Designing a minibinder against a DUF488 domain-containing protein

The target is a DUF488 domain-containing protein from an unclassified Methanosarcina.

Target sequence: MEVKMLLETDFAHLKENISKNTEARFYVIMQHPPKYVRFNQIQECRILSPSDELLQKYKFGSVTWDGFKKKYLNDLKNPIARARIKFIAQESKVHDVYLVSDCDSEDYCYRILLQDAIENFK

Starting binder sequence: NREERLLRDATHLYKGAKQLMGGGKVSEELMQFIINALSKAYGKDKAEVRAVLEEIDAAIRAAQ

This is the structural model for those sequences.
Amino acid sequence: MEVKMLLETDFAHLKENISKNTEARFYVIMQHPPKYVRFNQIQECRILSPSDELLQKYKFGSVTWDGFKKKYLNDLKNPIARARIKFIAQESKVHDVYLVSDCDSEDYCYRILLQDAIENFK
Amino acid sequence: NREERLLRDATHLYKGAKQLMGGGKVSEELMQFIINALSKAYGKDKAEVRAVLEEIDAAIRAAQ
């Protein structure tokens, strides 16, 4: 049995990844995503995105990455966020699941924190 | 507003549950899980949440 994966993509590669894997599911984890073509495989998932306030604080240096991480992981304890994580974790057992976001840095992206939270739920 | 957020979250969770069931009827176990999460998050009575989910189900079926 092939192990299905949590994967990552940005919007530049979104259409390519949809075409390449028609059974994949895509979760847009951004508060304000750019305009994109809607496909049945794509779902909006703003509850799993950091708040605008937290993103701005990190962007302008008012919080360190460690401070951002602690706040974001605490925000994911919201019952709706936990429910969405549970459903994504279960879905990723039978489909490739892509977490869609644009981060400023590959090293400091909340998508990685969310990916870890989902994998730990499995 | 809070009522709009509740409806949006409920719709997302319900559609996610239907997807896990292969598009079929959402099991009572998944319904209770969704009801508990929404009731806890919004401080709403479980019967009120169930009514919202049943309205969402009816709307989905009407659109098919």
């Amino acid at each position: 049995m092939e192990v299905k994966m949590l994967l990552e993509t940005d919007f530049a590669h979104l259409k390519e990844n949809i075409s390449k894997n028609t059974e994949a599911r895509f979760y847009v984890i951004m508060q304000h995503p750019p305009k994109y073509v809607r496909f049945n495989q794509i779902q909006e998932c703003r509850i799993l995105s950091p708040s605008d306030e937290l993103l701005q604080k990190y962007k302008f240096g008012s919080v360190t990455w460690d401070g951002f991480k602690k706040k974001y992981l605490n925000d994911l304890k919201n019952p709706i966020a936990r429910a969405r994580i549970k459903f994504i974790a279960q879905e990723s057992k039978v489909h490739d699941v892509y977490l869609v976001s644009d981060c400023d840095s590959e090293d400091y992206c909340y998508r990685i924190l969310l990916q870890d939270a989902i994998e730990n739920f499995k | 507003n809070r009522e709009e957020r509740l409806l949006r979250d409920a719709t997302h969770l319900y559609k996610g549950a239907k997807q896990l069931m292969g598009g079929g009827k959402v099991s009572e176990e998944l319904m209770q899980f969704i009801i508990n999460a929404l009731s806890k998050a919004y401080g709403k009575d479980k019967a009120e949440v169930r009514a919202v989910l049943e309205e969402i189900d009816a709307a989905i079926r009407a659109a098919q």

All structures and changes in binding described here are computed predictions, with no measurement to confirm them.

Q: In the starting binder, L20 touches target F87, Q90 and E91, F33 lies against target A83, K86 and F87, and L38 meets target I80. What does L20A+F33E+L38F do?

A: Predicted binding is greatly reduced, and the starting design is kept. The model cannot place this variant reliably. Shrinking one hydrophobic side chain and charging another probably strips the cover from target F87, though the three substitutions cannot be judged separately.

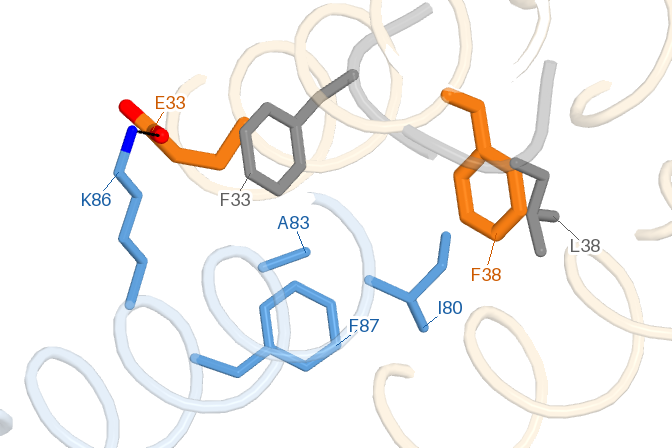
F33E and L38F near target I80, A83, K86 and F87, with old side chains in gray, new ones in orange and target residues in blue. Each close-up shows one of several predicted models, with close polar atoms joined by dashes; the text goes by what most predictions agree on, which may be fewer bonds.

Q: Binder A41, in helix 2, rests against target I80. How does A41R fare?

A: It scores far below the starting design, with no dependable bound structure. A long, charged arginine probably fits poorly where a methyl group met a hydrophobic surface.

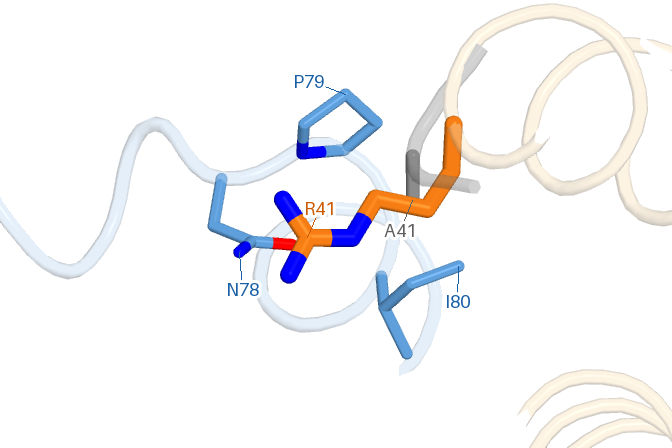
A41R beside target N78, P79 and I80.

Q: Binder Q19, in helix 1, hydrogen-bonds to target Q43 and E91. What follows from Q19R?

A: Predicted binding is essentially unchanged, so the starting design stays. The arginine forms a salt bridge with target E91 and a hydrogen bond to Y27, but also approaches the target's positive R25. Attraction and repulsion may roughly cancel.

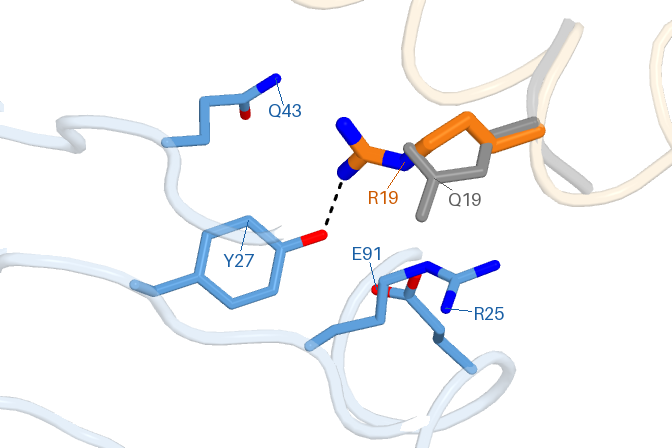
Q19R among target R25, Y27, Q43 and E91.

Q: Binder H12 touches and hydrogen-bonds to target R84, Q19 bonds to target Q43 and E91, and L38 contacts target I80. What about H12E+Q19R+L38F?

A: It far outperforms the starting design in silico and becomes the best design so far, with all three substitutions carried forward. E12 lies along target E44 through I47, forming a salt bridge with R46 and hydrogen bonds to the backbone of R46 and I47. R19 pairs with target E91 and bonds to target Y27 and the backbone of N40 and Q41, while F38 stays on target I80. A carboxylate suits an arginine flanked by backbone amides, so E12 is a plausible contributor, but this variant does not isolate it.

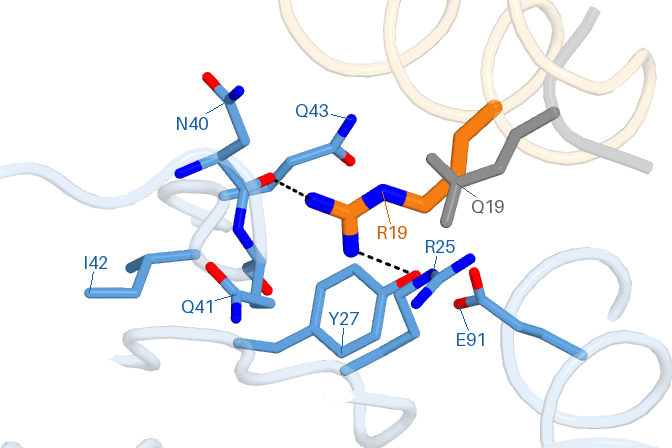
Q19R with target R25, Y27, N40, Q41, Q43 and E91.

Q: Binder E12 now engages the side chain of target R46 and the backbone of R46 and I47. What is the effect of E12Y?

A: It is predicted to be very harmful compared with the best design so far, and no clear binding mode emerges. Tyrosine is bulky and neutral, so it presumably cannot replace the salt bridge or fit as closely against the backbone.

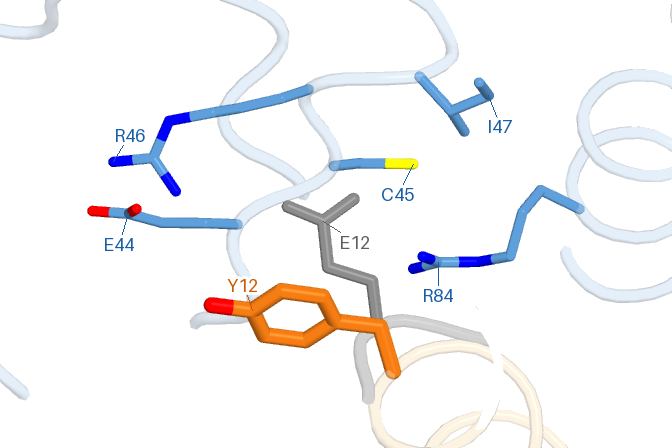
E12Y next to target E44, C45, R46, I47 and R84.

Q: The same binder glutamate runs alongside target E44, C45, R46 and I47. How does E12K compare?

A: By the model, this variant is much less likely to bind, and its placement is uncertain. Lysine would bring a positive charge toward target R46 and cannot accept hydrogen bonds from backbone amides. Together with the tyrosine result, this suggests that the carboxylate itself matters.

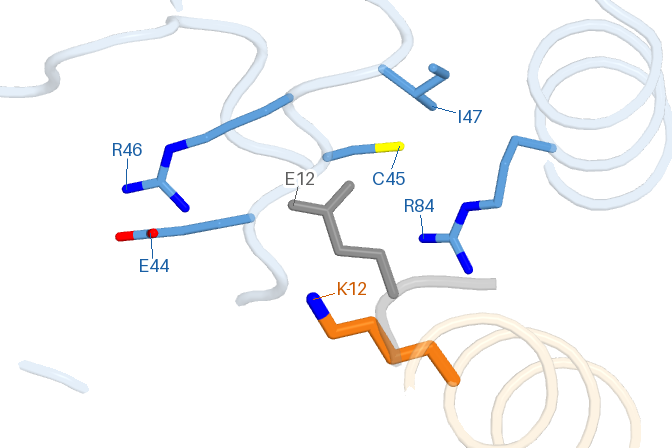
E12K alongside target E44 through I47 and R84.

Q: Binder R19 contacts target R25 and Q43, pairs with E91, and hydrogen-bonds to Y27 and the backbone of N40 and Q41. What happens with R19N?

A: It is predicted to be harmless but brings no clear gain, so R19 stays. The shorter asparagine only grazes target R25, Y27, Q43 and E91. Arginine's elaborate network therefore seems to add little overall, perhaps because water competes for these polar groups and target R25 repels it.

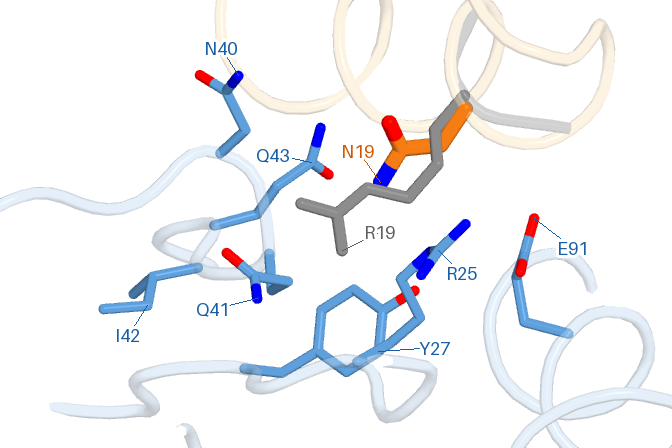
R19N facing target R25, Y27, Q43 and E91.

Q: Binder E12 pairs with target R46, R19 pairs with target E91, and F33 covers target A83, K86 and F87. What comes of E12H+R19Q+F33E?

A: The variant scores below the best design so far and is set aside. H12 touches target E44 and bonds to its backbone, but does not engage R46. Q19 hydrogen-bonds to target Y27 and Q43. E33 gains a salt bridge with target K86 while losing A83 and F87. Since glutamine and arginine were interchangeable at 19 earlier, the cost probably comes from position 12, position 33 or both.

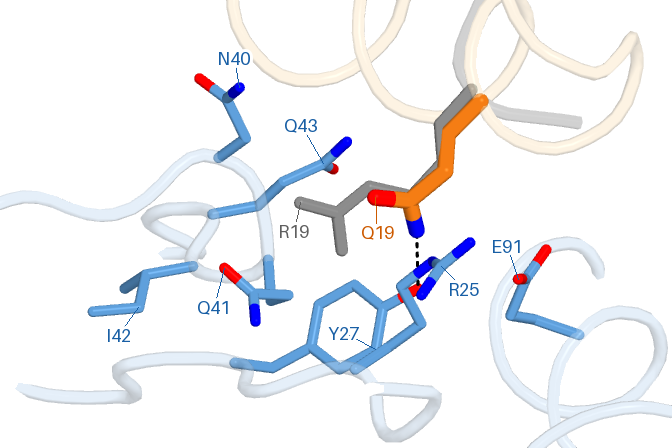
R19Q amid target R25, Y27, N40, Q41, Q43 and E91.

Q: Binder L13, in helix 1, nestles against target A83, R84 and F87. What does L13H do?

A: Predicted binding is sharply reduced, and the model settles on no convincing complex. Leucine probably fills a largely nonpolar space here, where a polar histidine ring would give up water without finding good hydrogen-bond partners.

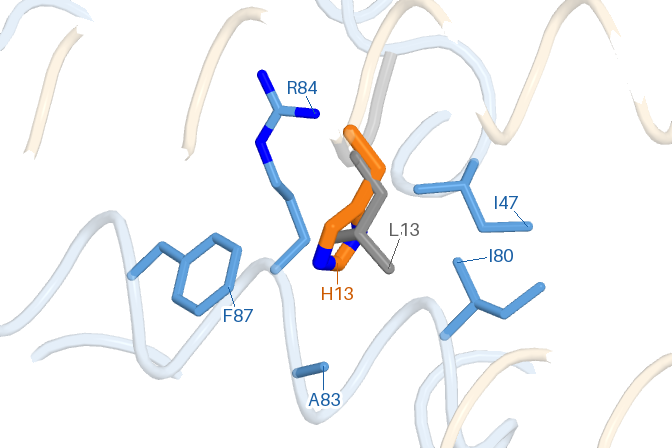
L13H surrounded by target I47, I80, A83, R84 and F87.

Q: Binder R19 reaches target Y27, Q43 and E91, L20 touches target F87 and E91, and K40 leans on target P79. How does R19I+L20Y+K40D fare?

A: It underperforms by a wide margin in silico. I19 retains only contact with target Q43, Y20 leaves target F87 and merely brushes Q90, and D40 remains on target P79. Losing leucine's fit against F87 is a plausible cause, although either of the other substitutions could contribute.

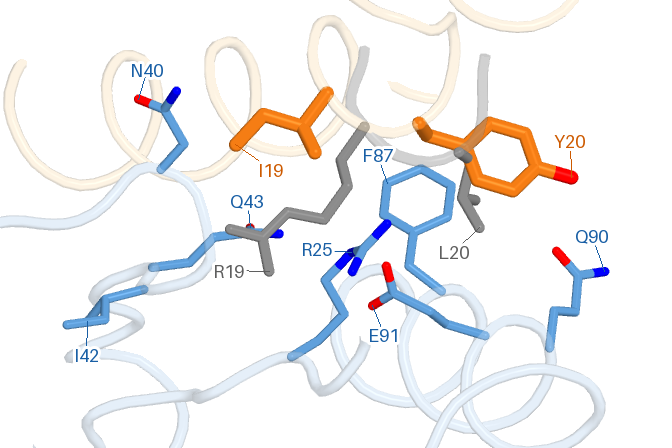
R19I and L20Y near target R25, Q43, F87, Q90 and E91.

Q: Binder G16 lies just within reach of target Q43, R84 and F87, A17 touches target F87, and A41 meets target P79 and I80. What is the result of G16S+A17P+A41W?

A: The combination is predicted to be very harmful, and it yields no trustworthy bound structure. All three substitutions enlarge small residues facing the target, so crowding is likely. Proline also lacks the backbone amide hydrogen that a helix uses and may distort helix 1.

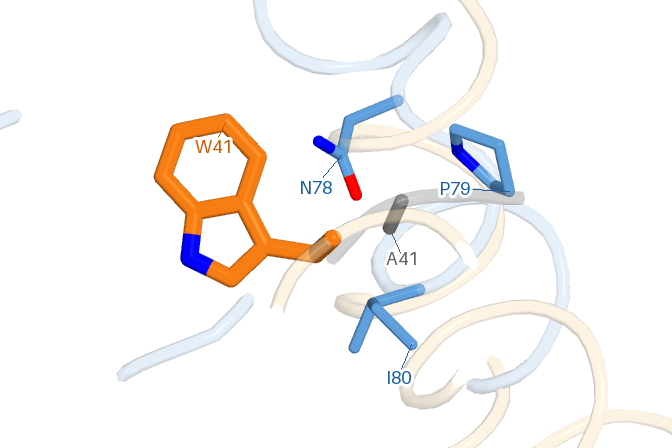
A41W near target N78, P79 and I80, with the variant laid onto the earlier design's pose.

Q: Binder E12 bonds to target R46 and I47, F33 contacts target A83, K86 and F87, and F38 sits on target I80. What about E12L+F33M+F38L?

A: It scores far below the best design so far. L12 only skims target E44 and R84, and binder R8 loses its contact with target R46. M33 keeps target K86 and F87 but not A83, while L38 still meets target I80. The hydrophobic contacts of helix 2 mostly survive, which makes the missing glutamate the likeliest explanation.

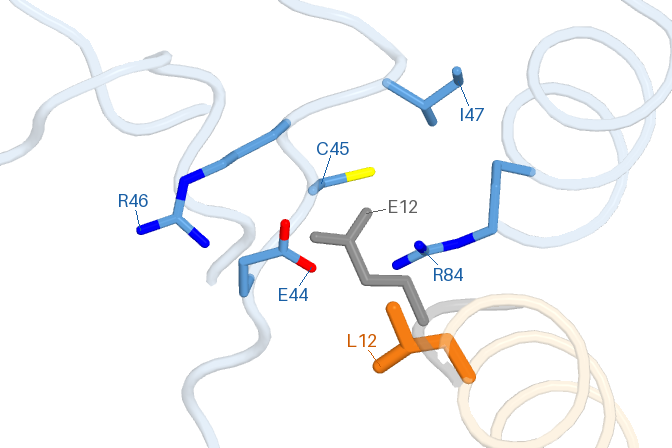
E12L beside target E44, R46, I47 and R84.

Q: Binder D9 touches target I47, while E12 and R19 form salt bridges with target R46 and E91, respectively. What follows from D9E+E12Q+R19Y?

A: The variant is far less likely to bind, by the model, and its contacts cannot be read reliably. Glutamine has nearly the shape of glutamate but no charge, so the loss is consistent with a need for an acid at 12. The substitutions at 9 and 19 may also play a part.

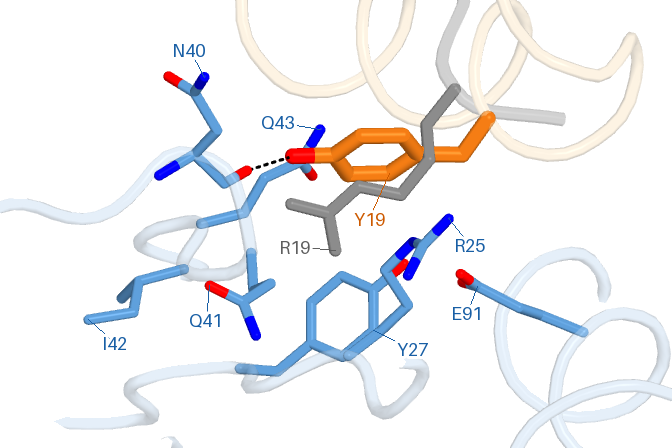
R19Y with target R25, Y27, Q43 and E91.

Q: Binder D9 rests on target I47, A17 on target F87, and R19 on target R25, Q43 and E91. What happens with D9W+A17M+R19S?

A: Predicted binding is greatly reduced, with no well-defined docking. A short polar residue was tolerated at 19 before, so suspicion falls more on the added bulk at 9 and 17, which may hold helix 1 away from the target.

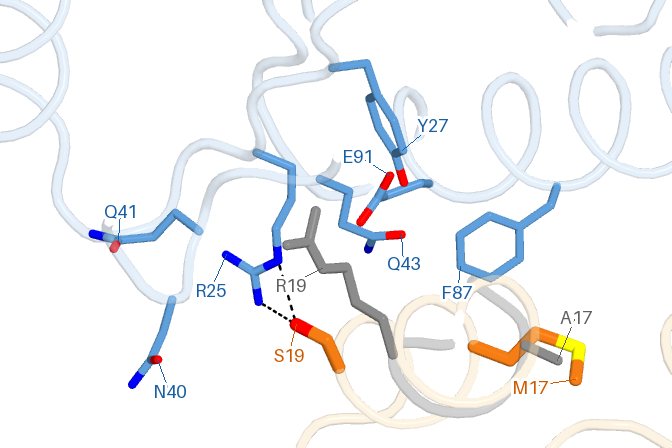
R19S and A17M near target R25, Y27, Q43, F87 and E91.

Q: Binder K40, in helix 2, lies against target P79. What is the effect of K40E?

A: Predicted binding is improved, and this variant becomes the best design so far, carrying E40 forward. The glutamate touches target P79 just as lysine did. Elsewhere, binder D9 loses target I47, and E12 loses its contact with target C45 and its bond to the I47 backbone while keeping R46. These contacts do not explain the gain. One possibility is a better long-range charge match with the target helix bearing R84 and K86.

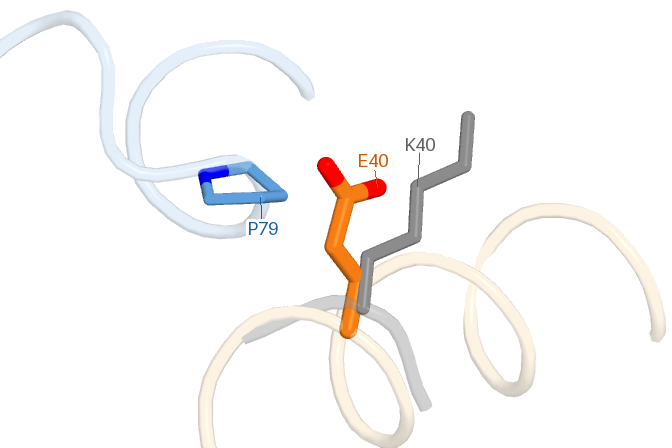
K40E against target P79.

Q: Binder R8 touches target R46 despite their like charges, E12 pairs with that same arginine, and R19 bonds to target Y27, N40 and Q41. How does R8L+E12R+R19W compare?

A: It greatly underperforms the best design so far in silico, and the model finds no reliable arrangement for the pair. Arginine at 12 would turn attraction to target R46 into repulsion, echoing the lysine result. The separate effects of L8 and W19 are unknown.

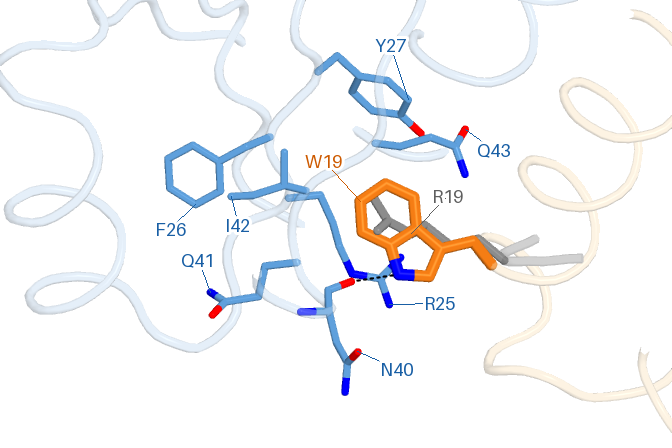
R19W among target R25, F26, Y27 and N40 through Q43.

Q: Binder E12 holds target R46 by both side chain and backbone, F38 contacts target I80, and E40 meets target P79. What does E12Y+F38L+E40R do?

A: It is predicted to be very harmful and is not kept. Y12 lies against target R84 and no longer engages R46, while L38 and R40 maintain the contacts with target I80 and P79. E12Y alone was already costly, and restoring a positive charge at 40 may add to the loss.

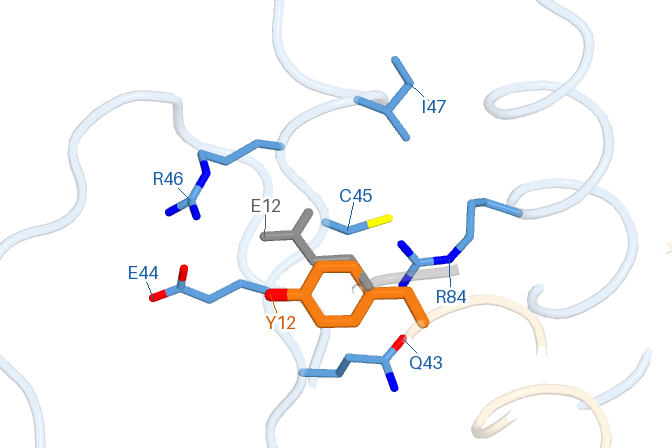
E12Y near target Q43 through I47 and R84.

The best design overall is the starting binder with H12E+Q19R+L38F+K40E. It scores far above the start, and its interface is modelled with confidence.

Final binder sequence: NREERLLRDATELYKGAKRLMGGGKVSEELMQFIINAFSEAYGKDKAEVRAVLEEIDAAIRAAQ

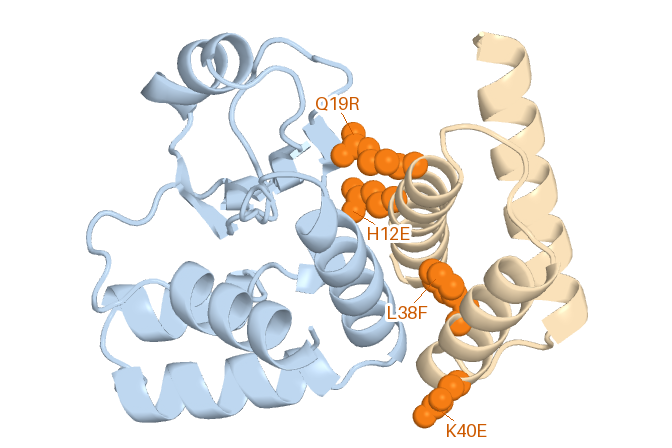
The whole final complex, with the target in pale blue, the binder in pale orange and the side chains that differ from the start as orange spheres.

The predictions favor a binder that combines a charged anchor with a close-fitting hydrophobic face. The anchor is glutamate at binder position 12, which engages both the side chain and the backbone of target R46. Every variant that removes it scores lower, including the single substitutions to tyrosine and lysine.

The hydrophobic face covers target P79, I80, A83 and F87. Binder L13, A17, L20, L30, F33 and I34 surround F87, while A37, F38, A41 and Y42 cover P79 and I80. Single substitutions support a nonpolar residue at 13 and a small one at 41. The case for keeping G16 and A17 small, and for L20, F33 and F38, rests on combined substitutions and is less certain.

At binder position 40, the predictions prefer glutamate to lysine. Position 19 accepts glutamine, arginine or asparagine about equally, a reminder that a rich set of contacts need not improve predicted binding. The changes to avoid are removing or reversing the charge at 12, putting polar groups into the hydrophobic face and, probably, crowding the small residues or placing proline within helix 1.